Swapping side chains in a minibinder for copper resistance protein C

Copper resistance protein C is a bacterial protein that binds copper. The site considered here spans neighbouring strands and the loops beside them, and it mixes nonpolar side chains with charged ones. The binder is a helical miniprotein of 63 residues.

The target sequence is: MASSASSLRYALIALAGMLATPAALAHAHLTQQNPAANAQVTASPQALTLNFSEGVEPAFSGATLTGPQKEQIKTGKATRNEQDKTQLIIPLVQSLETGKYTVDWHVVSVDGHKTKGQYSFSVK

The starting binder is: EKRLEYIKLIRKYYEENAGELQEEYISMMNWESDDEEEVEKVFERIAKIVKKKIAEKKKKKNQ

Predicted complex (target, then binder):
Amino acid sequence: MASSASSLRYALIALAGMLATPAALAHAHLTQQNPAANAQVTASPQALTLNFSEGVEPAFSGATLTGPQKEQIKTGKATRNEQDKTQLIIPLVQSLETGKYTVDWHVVSVDGHKTKGQYSFSVK
Amino acid sequence: EKRLEYIKLIRKYYEENAGELQEEYISMMNWESDDEEEVEKVFERIAKIVKKKIAEKKKKKNQ
Repeated sequence: MASSASSLRYALIALAGMLATPAALAHAHLTQQNPAANAQVTASPQALTLNFSEGVEPAFSGATLTGPQKEQIKTGKATRNEQDKTQLIIPLVQSLETGKYTVDWHVVSVDGHKTKGQYSFSVK
Repeated sequence: EKRLEYIKLIRKYYEENAGELQEEYISMMNWESDDEEEVEKVFERIAKIVKKKIAEKKKKKNQ
């Protein structure tokens, strides 16, 4: 029964492909950052901006910023750009010195699904 | 579903009250767990807090 075996193979492939399930497609994932992931910028940014694949709920969303000596960098309150509801804005309240910074973000999509992730950037 | 109803209430309060309680809401989430039933319960707990805040503001307004 070659058709039955082929159907099982397609089902297994579809199942493996669906380890990133439709529920994962409903989850917000990071699509763009400013400063960009792995970028090296020459000036201290005034804010971090994080764009997601879906709208995010600012009430449940934020990020922490870690400096080159593993120190937590104080930031302002995370907000959503109301003209682009996929964009989370993290104001910076101090100038960033030279070094590598790590952003640990956590968001809830407008569909009520939480995600988290991490990226880094550098300041010259 | 009930999750979305809770979120709509919380969103409205957040927008109308300059982002009040954001840190508390974030701290109530277990960001290391994938348990969706737990997430729903957290939204329910937050919605109860919001309902209490709304009722408190109504009392002050009527006084």

All structures and outcomes described here are model predictions, and none comes from an experiment. Each variant is compared with the parent sequence, the best design so far, and its swaps carry forward only if it becomes the new parent.

What happens on changing the binder's glutamine 22 to aspartate and isoleucine 26 to histidine in helix 2, along with aspartate 34 to glutamine in a loop? Predicted binding is greatly reduced, and the model cannot place the variant reliably. In the parent, Gln22 hydrogen bonds to the backbone of target Pro58 and Ala78, while Ile26 rests against target Phe60, Ser61 and His106. Binder Asp34 is peripheral, so the helix swaps are the likelier culprits, though neither is tested alone.

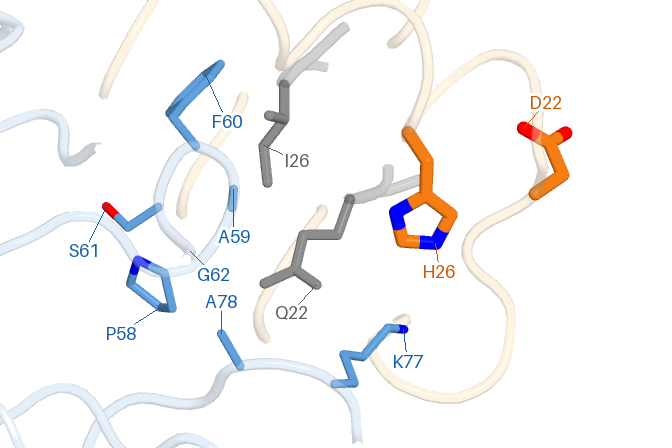
Glutamine 22 to aspartate and isoleucine 26 to histidine, overlaid on the parent's pose near target Pro58, Phe60 and Ala78, with old side chains gray, new ones orange and target residues blue. Throughout, dashed lines are the polar contacts of just the one model drawn; only those that persist from model to model count as bonds in the text.

How does the loop swap of glutamate 32 to tyrosine fare? This variant is less likely to bind, by the model. Glu32 forms a salt bridge with target Lys116, which the neutral tyrosine only grazes. Losing that charge pair is a plausible cause, although binder Arg3 also loses a hydrogen bond to target His113.

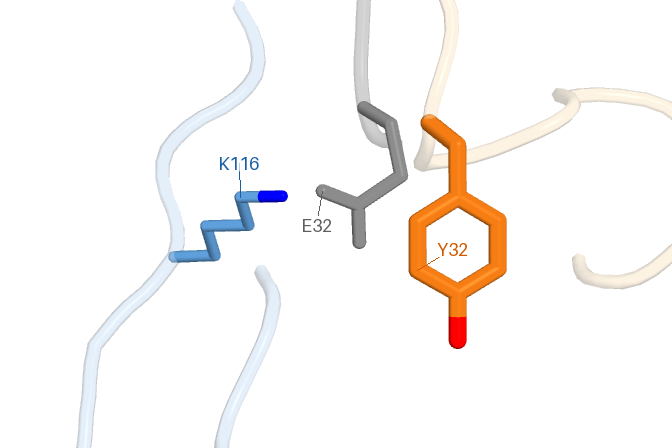
Glutamate 32 to tyrosine, beside target Lys116.

Does shortening glutamate 15 to aspartate in helix 1 matter? Predicted binding is essentially unchanged. Glu15 only brushes target Arg80, and Asp15 has no lasting contact, so there seems to be little at stake.

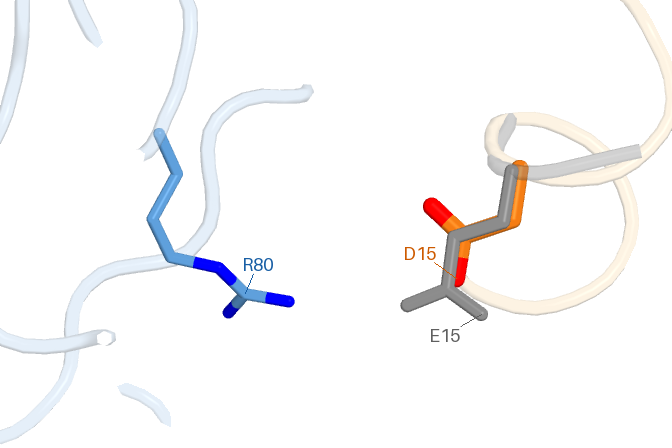
Glutamate 15 to aspartate, with target Arg80.

What about tyrosine 14 to phenylalanine in helix 1, with tryptophan 31 to isoleucine in the loop after helix 2? The pair is expected to reduce affinity sharply, and no dependable complex emerges. The parent's Tyr14 lies against target Pro58 and Ala59, and its Trp31 covers target His106, Val107, Val108 and Lys114. Isoleucine probably cannot replace so broad a ring, but the missing tyrosine hydroxyl may contribute too.

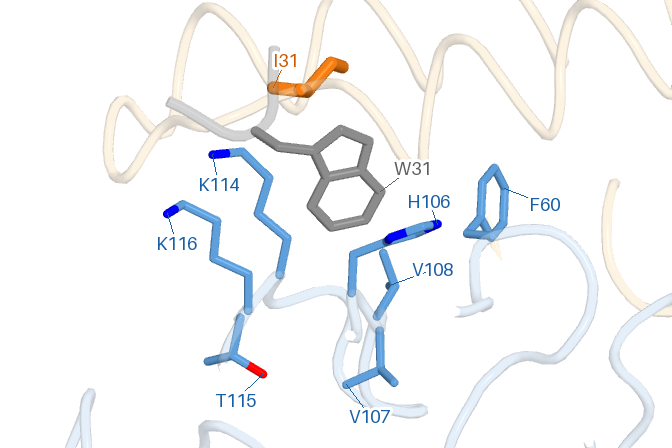
Tryptophan 31 to isoleucine, overlaid on the parent's pose by target His106, Val107, Val108 and Lys114.

What follows from changing glutamine 22 to lysine? The variant is about as likely to bind as its parent, by the model. Lys22 keeps the hydrogen bonds to the backbone of target Pro58 and Ala78 and adds one to Ser61, but gives up packing against Ala59 and Lys77. One long hydrogen bond donor apparently stands in for another.

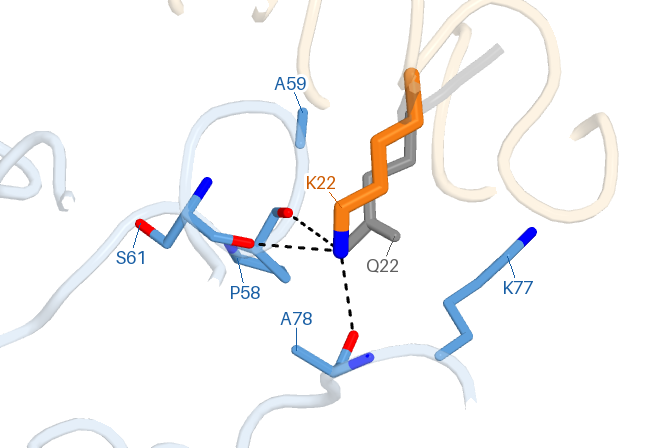
Glutamine 22 to lysine, among target Pro58, Ser61, Lys77 and Ala78.

How do isoleucine 10 to phenylalanine in helix 1 and glutamate 36 to asparagine in helix 3 work together? They are predicted to diminish binding. Phe10 still meets target Phe60 and now reaches Ala59, while position 36 stays at the fringe. Elsewhere, binder Tyr25 loses touch with target Ala59, and binder Glu32 loses its salt bridge. Those losses may outweigh the new contact.

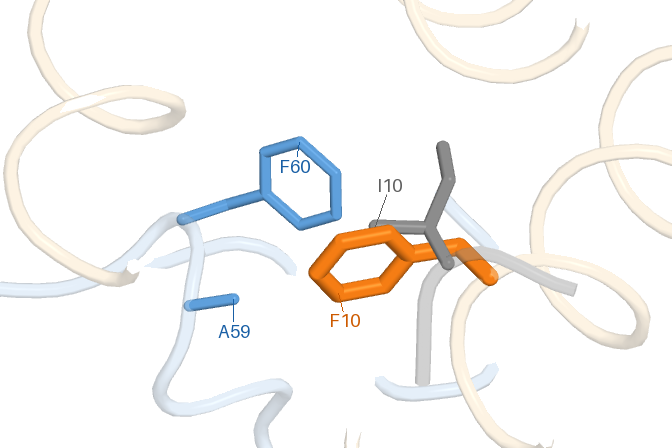
Isoleucine 10 to phenylalanine, with target Ala59 and Phe60.

And if isoleucine 10 to phenylalanine comes with the loop swap serine 33 to glutamine? Predicted binding is again reduced. Position 10 still touches target Phe60, and position 33 keeps its backbone hydrogen bond to target Lys114, so the contacts offer no clear explanation. Suspicion falls on Phe10, which both variants share, but it is never isolated.

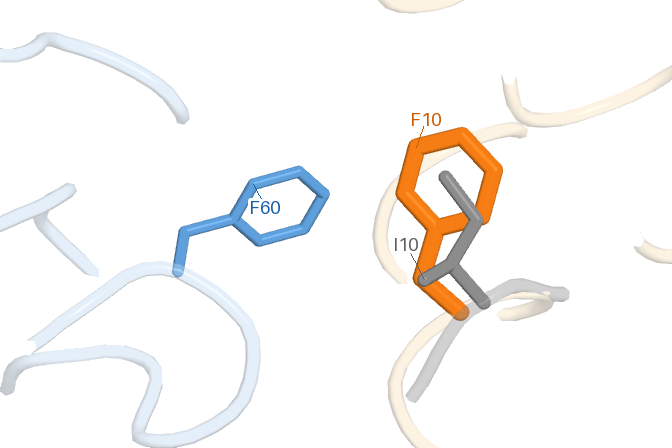
Isoleucine 10 to phenylalanine beside target Phe60, with the parent overlaid on the new pose.

What does arginine 11 to lysine do in helix 1? It is expected to reduce affinity. Both residues form a salt bridge with target Glu57, but the lysine also sits close to the positive charge of target Arg80. Repulsion there may explain why keeping the charge is not enough.

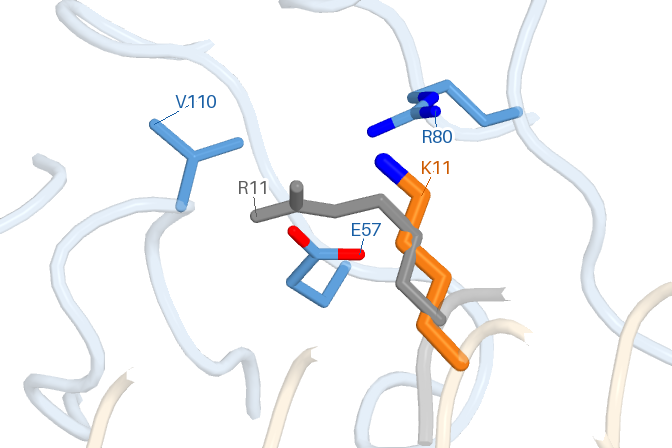
Arginine 11 to lysine, with target Glu57, Arg80 and Val110.

What comes of phenylalanine 43 to serine in helix 3? The model finds this variant far less likely to bind and gives it no reliable position. The parent's ring presses against target Phe60, Val108 and Gly112. A small, polar serine would presumably leave that nonpolar patch poorly covered.

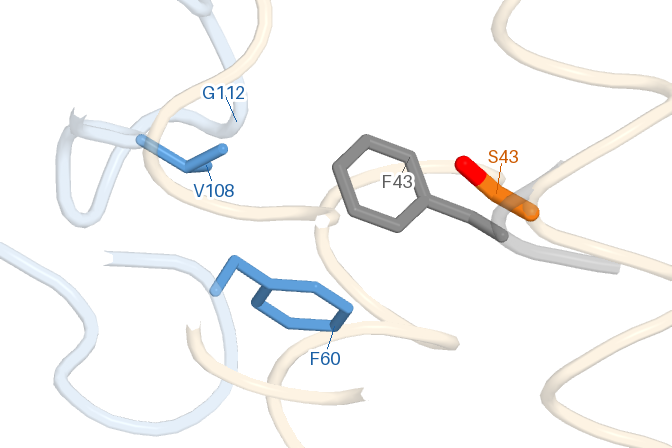
Phenylalanine 43 to serine, overlaid on the parent's pose near target Phe60, Val108 and Gly112.

How about tyrosine 25 to phenylalanine in helix 2, with valine 39 to threonine in helix 3? Predicted binding is improved, and this becomes the parent sequence. Phe25 stays against target Phe60, though it no longer meets Ala59. Threonine, shaped much like valine, preserves the packing against target Lys114 and adds a hydrogen bond to it. That bond is an appealing explanation, but either swap could be responsible.

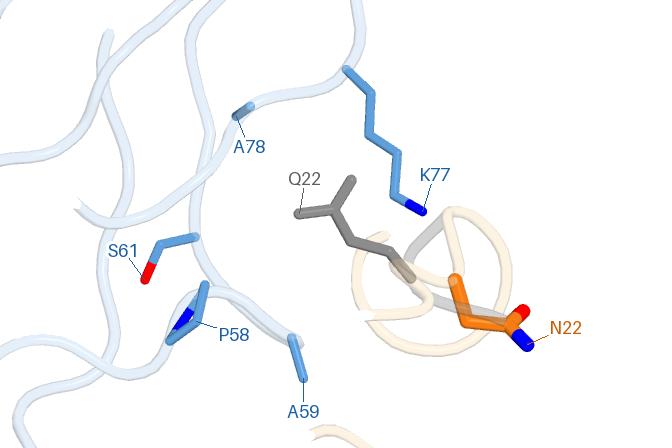
Glutamine 22 to asparagine, near target Pro58, Ala59 and Ala78.



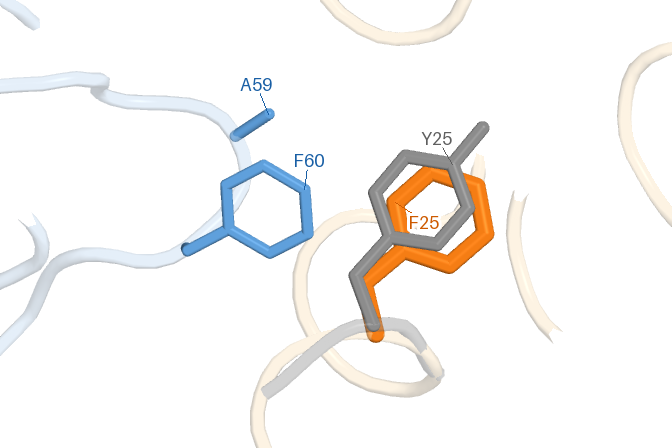
Tyrosine 25 to phenylalanine, with target Ala59 and Phe60.

And how does the variant made just before that one fare, with glutamine 22 to asparagine and asparagine 30 to glycine in the starting binder? Its predicted binding is reduced relative to the start, and neither swap is kept. The shorter Asn22 loses the hydrogen bonds to target Pro58 and Ala78, while Gly30 retains a backbone bond to target Lys114. Binder Glu32 also loses its salt bridge. Shorter reach or a looser loop could each contribute.

With Phe25 and Thr39 in place, what is the effect of tyrosine 14 to methionine, serine 33 to glutamate and phenylalanine 43 to leucine? The trio is predicted to diminish binding greatly. Met14 keeps target Ala59 but loses Pro58, and Leu43 keeps target Phe60 but loses Val108. The backbone bond from position 33 survives, which points to the two lost rings as the likelier cause.

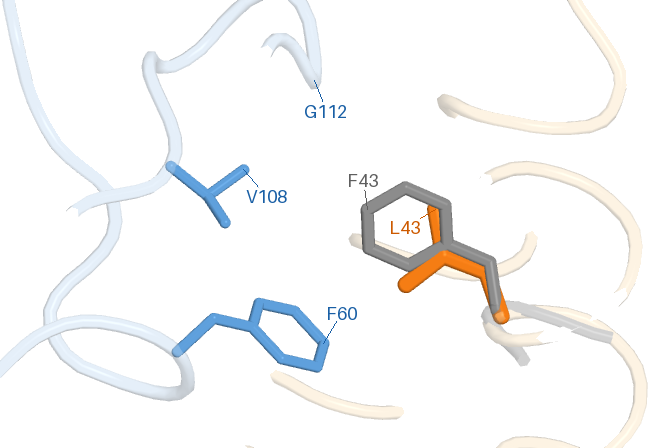
Phenylalanine 43 to leucine, with target Phe60, Val108 and Gly112.

Does asparagine 30 to proline make a difference in the loop? It is expected to enhance affinity, and it joins the parent sequence. Asn30 makes a backbone hydrogen bond to target Lys114, whereas Pro30 nestles against that residue. Proline restricts the backbone, so it may also steady the loop that presents binder Trp31.

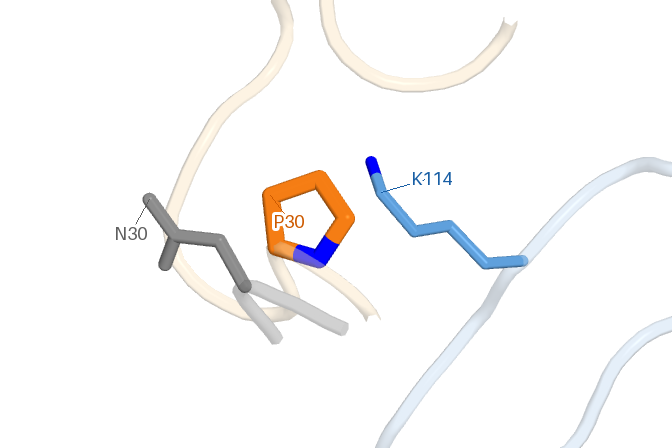
Asparagine 30 to proline, beside target Lys114.

What if helix 3 takes threonine 39 to aspartate, isoleucine 46 to methionine and lysine 53 to arginine? Predicted binding stays about level, so the parent stands. Asp39 gains a salt bridge with target Lys114, Met46 keeps contact with target Phe60, and position 53 remains off the interface. However, binder Pro30 no longer rests on target Lys114, nor binder Phe43 on target Val108, so gains and losses may cancel.

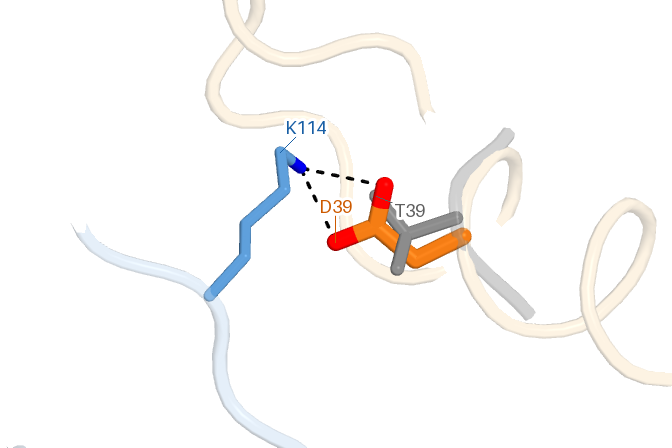
Threonine 39 to aspartate, beside target Lys114.

Where do alanine 18 to proline and glutamate 32 to aspartate, both in loops, lead when combined with isoleucine 46 to methionine? They are predicted to boost binding, and all three carry forward. Pro18 gives up alanine's backbone hydrogen bond to target Lys77, Asp32 keeps the salt bridge with target Lys116, and Met46 still lies against target Phe60. These contacts do not account for the gain, though a stiffer loop is one possibility.

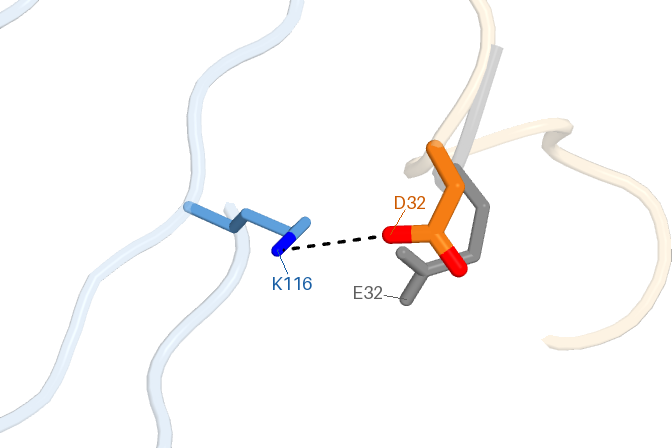
Glutamate 32 to aspartate, beside target Lys116.

How does this parent respond to tyrosine 14 to valine? The variant is less likely to bind, by the model. Val14 touches target Phe60 instead of Pro58 and Ala59, and the binder shifts, with its Arg3 losing target Gly112 and its Leu4 losing target Asp111. New hydrogen bonds form but apparently do not compensate. The large ring may help set how helix 1 sits.

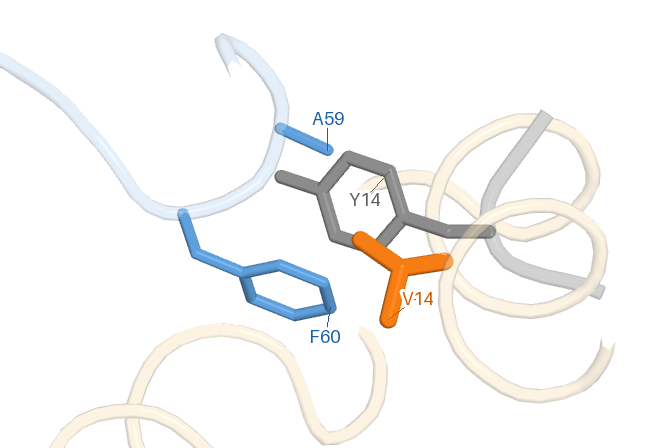
Tyrosine 14 to valine near target Ala59 and Phe60, with the parent overlaid on the new pose.

What happens with isoleucine 7 to lysine in helix 1? Predicted binding falls steeply, and the binder's placement becomes uncertain. Ile7 fits against target Glu57 and Phe60. Although lysine could in principle pair with the glutamate, its charge is probably unwelcome so close to the nonpolar patch and to binder Arg11.

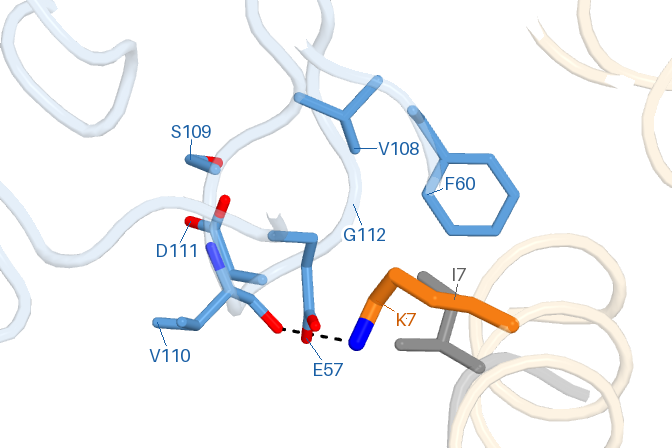
Isoleucine 7 to lysine, with target Glu57, Phe60 and Val110.

What of isoleucine 7 to leucine, arginine 11 to lysine and the loop swap methionine 29 to valine? This combination is expected to reduce affinity severely, and it yields no trustworthy complex. In the parent, Ile7 meets target Glu57 and Phe60, Arg11 pairs with that same Glu57, and Met29 leans on target Lys114. Lys11 was unfavourable alone in an earlier parent, and the two changes of shape may add to its cost.

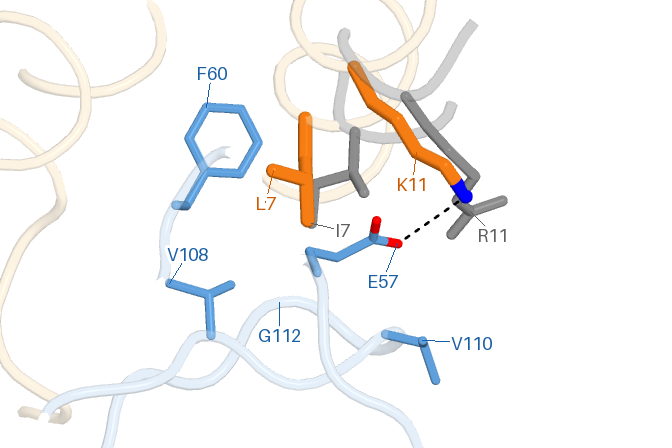
Isoleucine 7 to leucine and arginine 11 to lysine, with target Glu57, Phe60 and Val110.

How do leucine 9 to phenylalanine, proline 18 to glycine and glutamine 22 to asparagine compare with the parent? Predicted binding is much the same, and the swaps are not kept. Position 9 in helix 1 makes no lasting contact, while Gly18 restores the backbone bond to target Lys77. Asn22 bonds to the backbone of target Pro58, Ala59 and Ser61 but misses Ala78, so in this setting the shorter amide can still engage the loop.

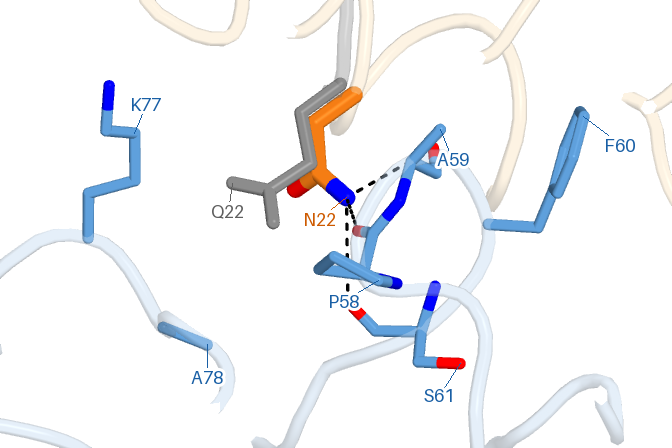
Glutamine 22 to asparagine, among target Pro58, Ala59, Ser61 and Ala78.

The best design overall combines alanine 18 to proline, tyrosine 25 to phenylalanine, asparagine 30 to proline, glutamate 32 to aspartate, valine 39 to threonine and isoleucine 46 to methionine. By the model, it is far more likely to bind than the starting binder, and its interface is predicted with confidence.

Its sequence is: EKRLEYIKLIRKYYEENPGELQEEFISMMPWDSDDEEETEKVFERMAKIVKKKIAEKKKKKNQ

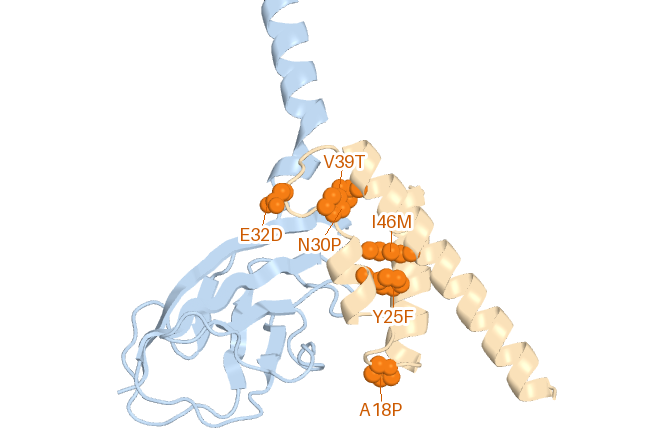
The final complex, with the target pale blue, the binder pale orange and side chains that differ from the start as orange spheres.

The predictions favor a binder that surrounds target Phe60 with nonpolar side chains, here Ile7, Ile10, Phe25, Ile26, Phe43 and Met46. They also favor large rings at three binder positions: Tyr14 against target Pro58 and Ala59, Trp31 across the strands, and Phe43 reaching from target Phe60 to Val108.

Around that core, the preferred binder has arginine at 11 for target Glu57, an acid at 32 for target Lys116, and a hydrogen bond donor at 22 that reaches the target's loop backbone. Proline at 30 suits target Lys114, and a small polar partner at 39 appears to as well. The predictions argue against shrinking the rings, putting lysine at 7 or 11, removing the charge at 32 and, less certainly, enlarging position 10.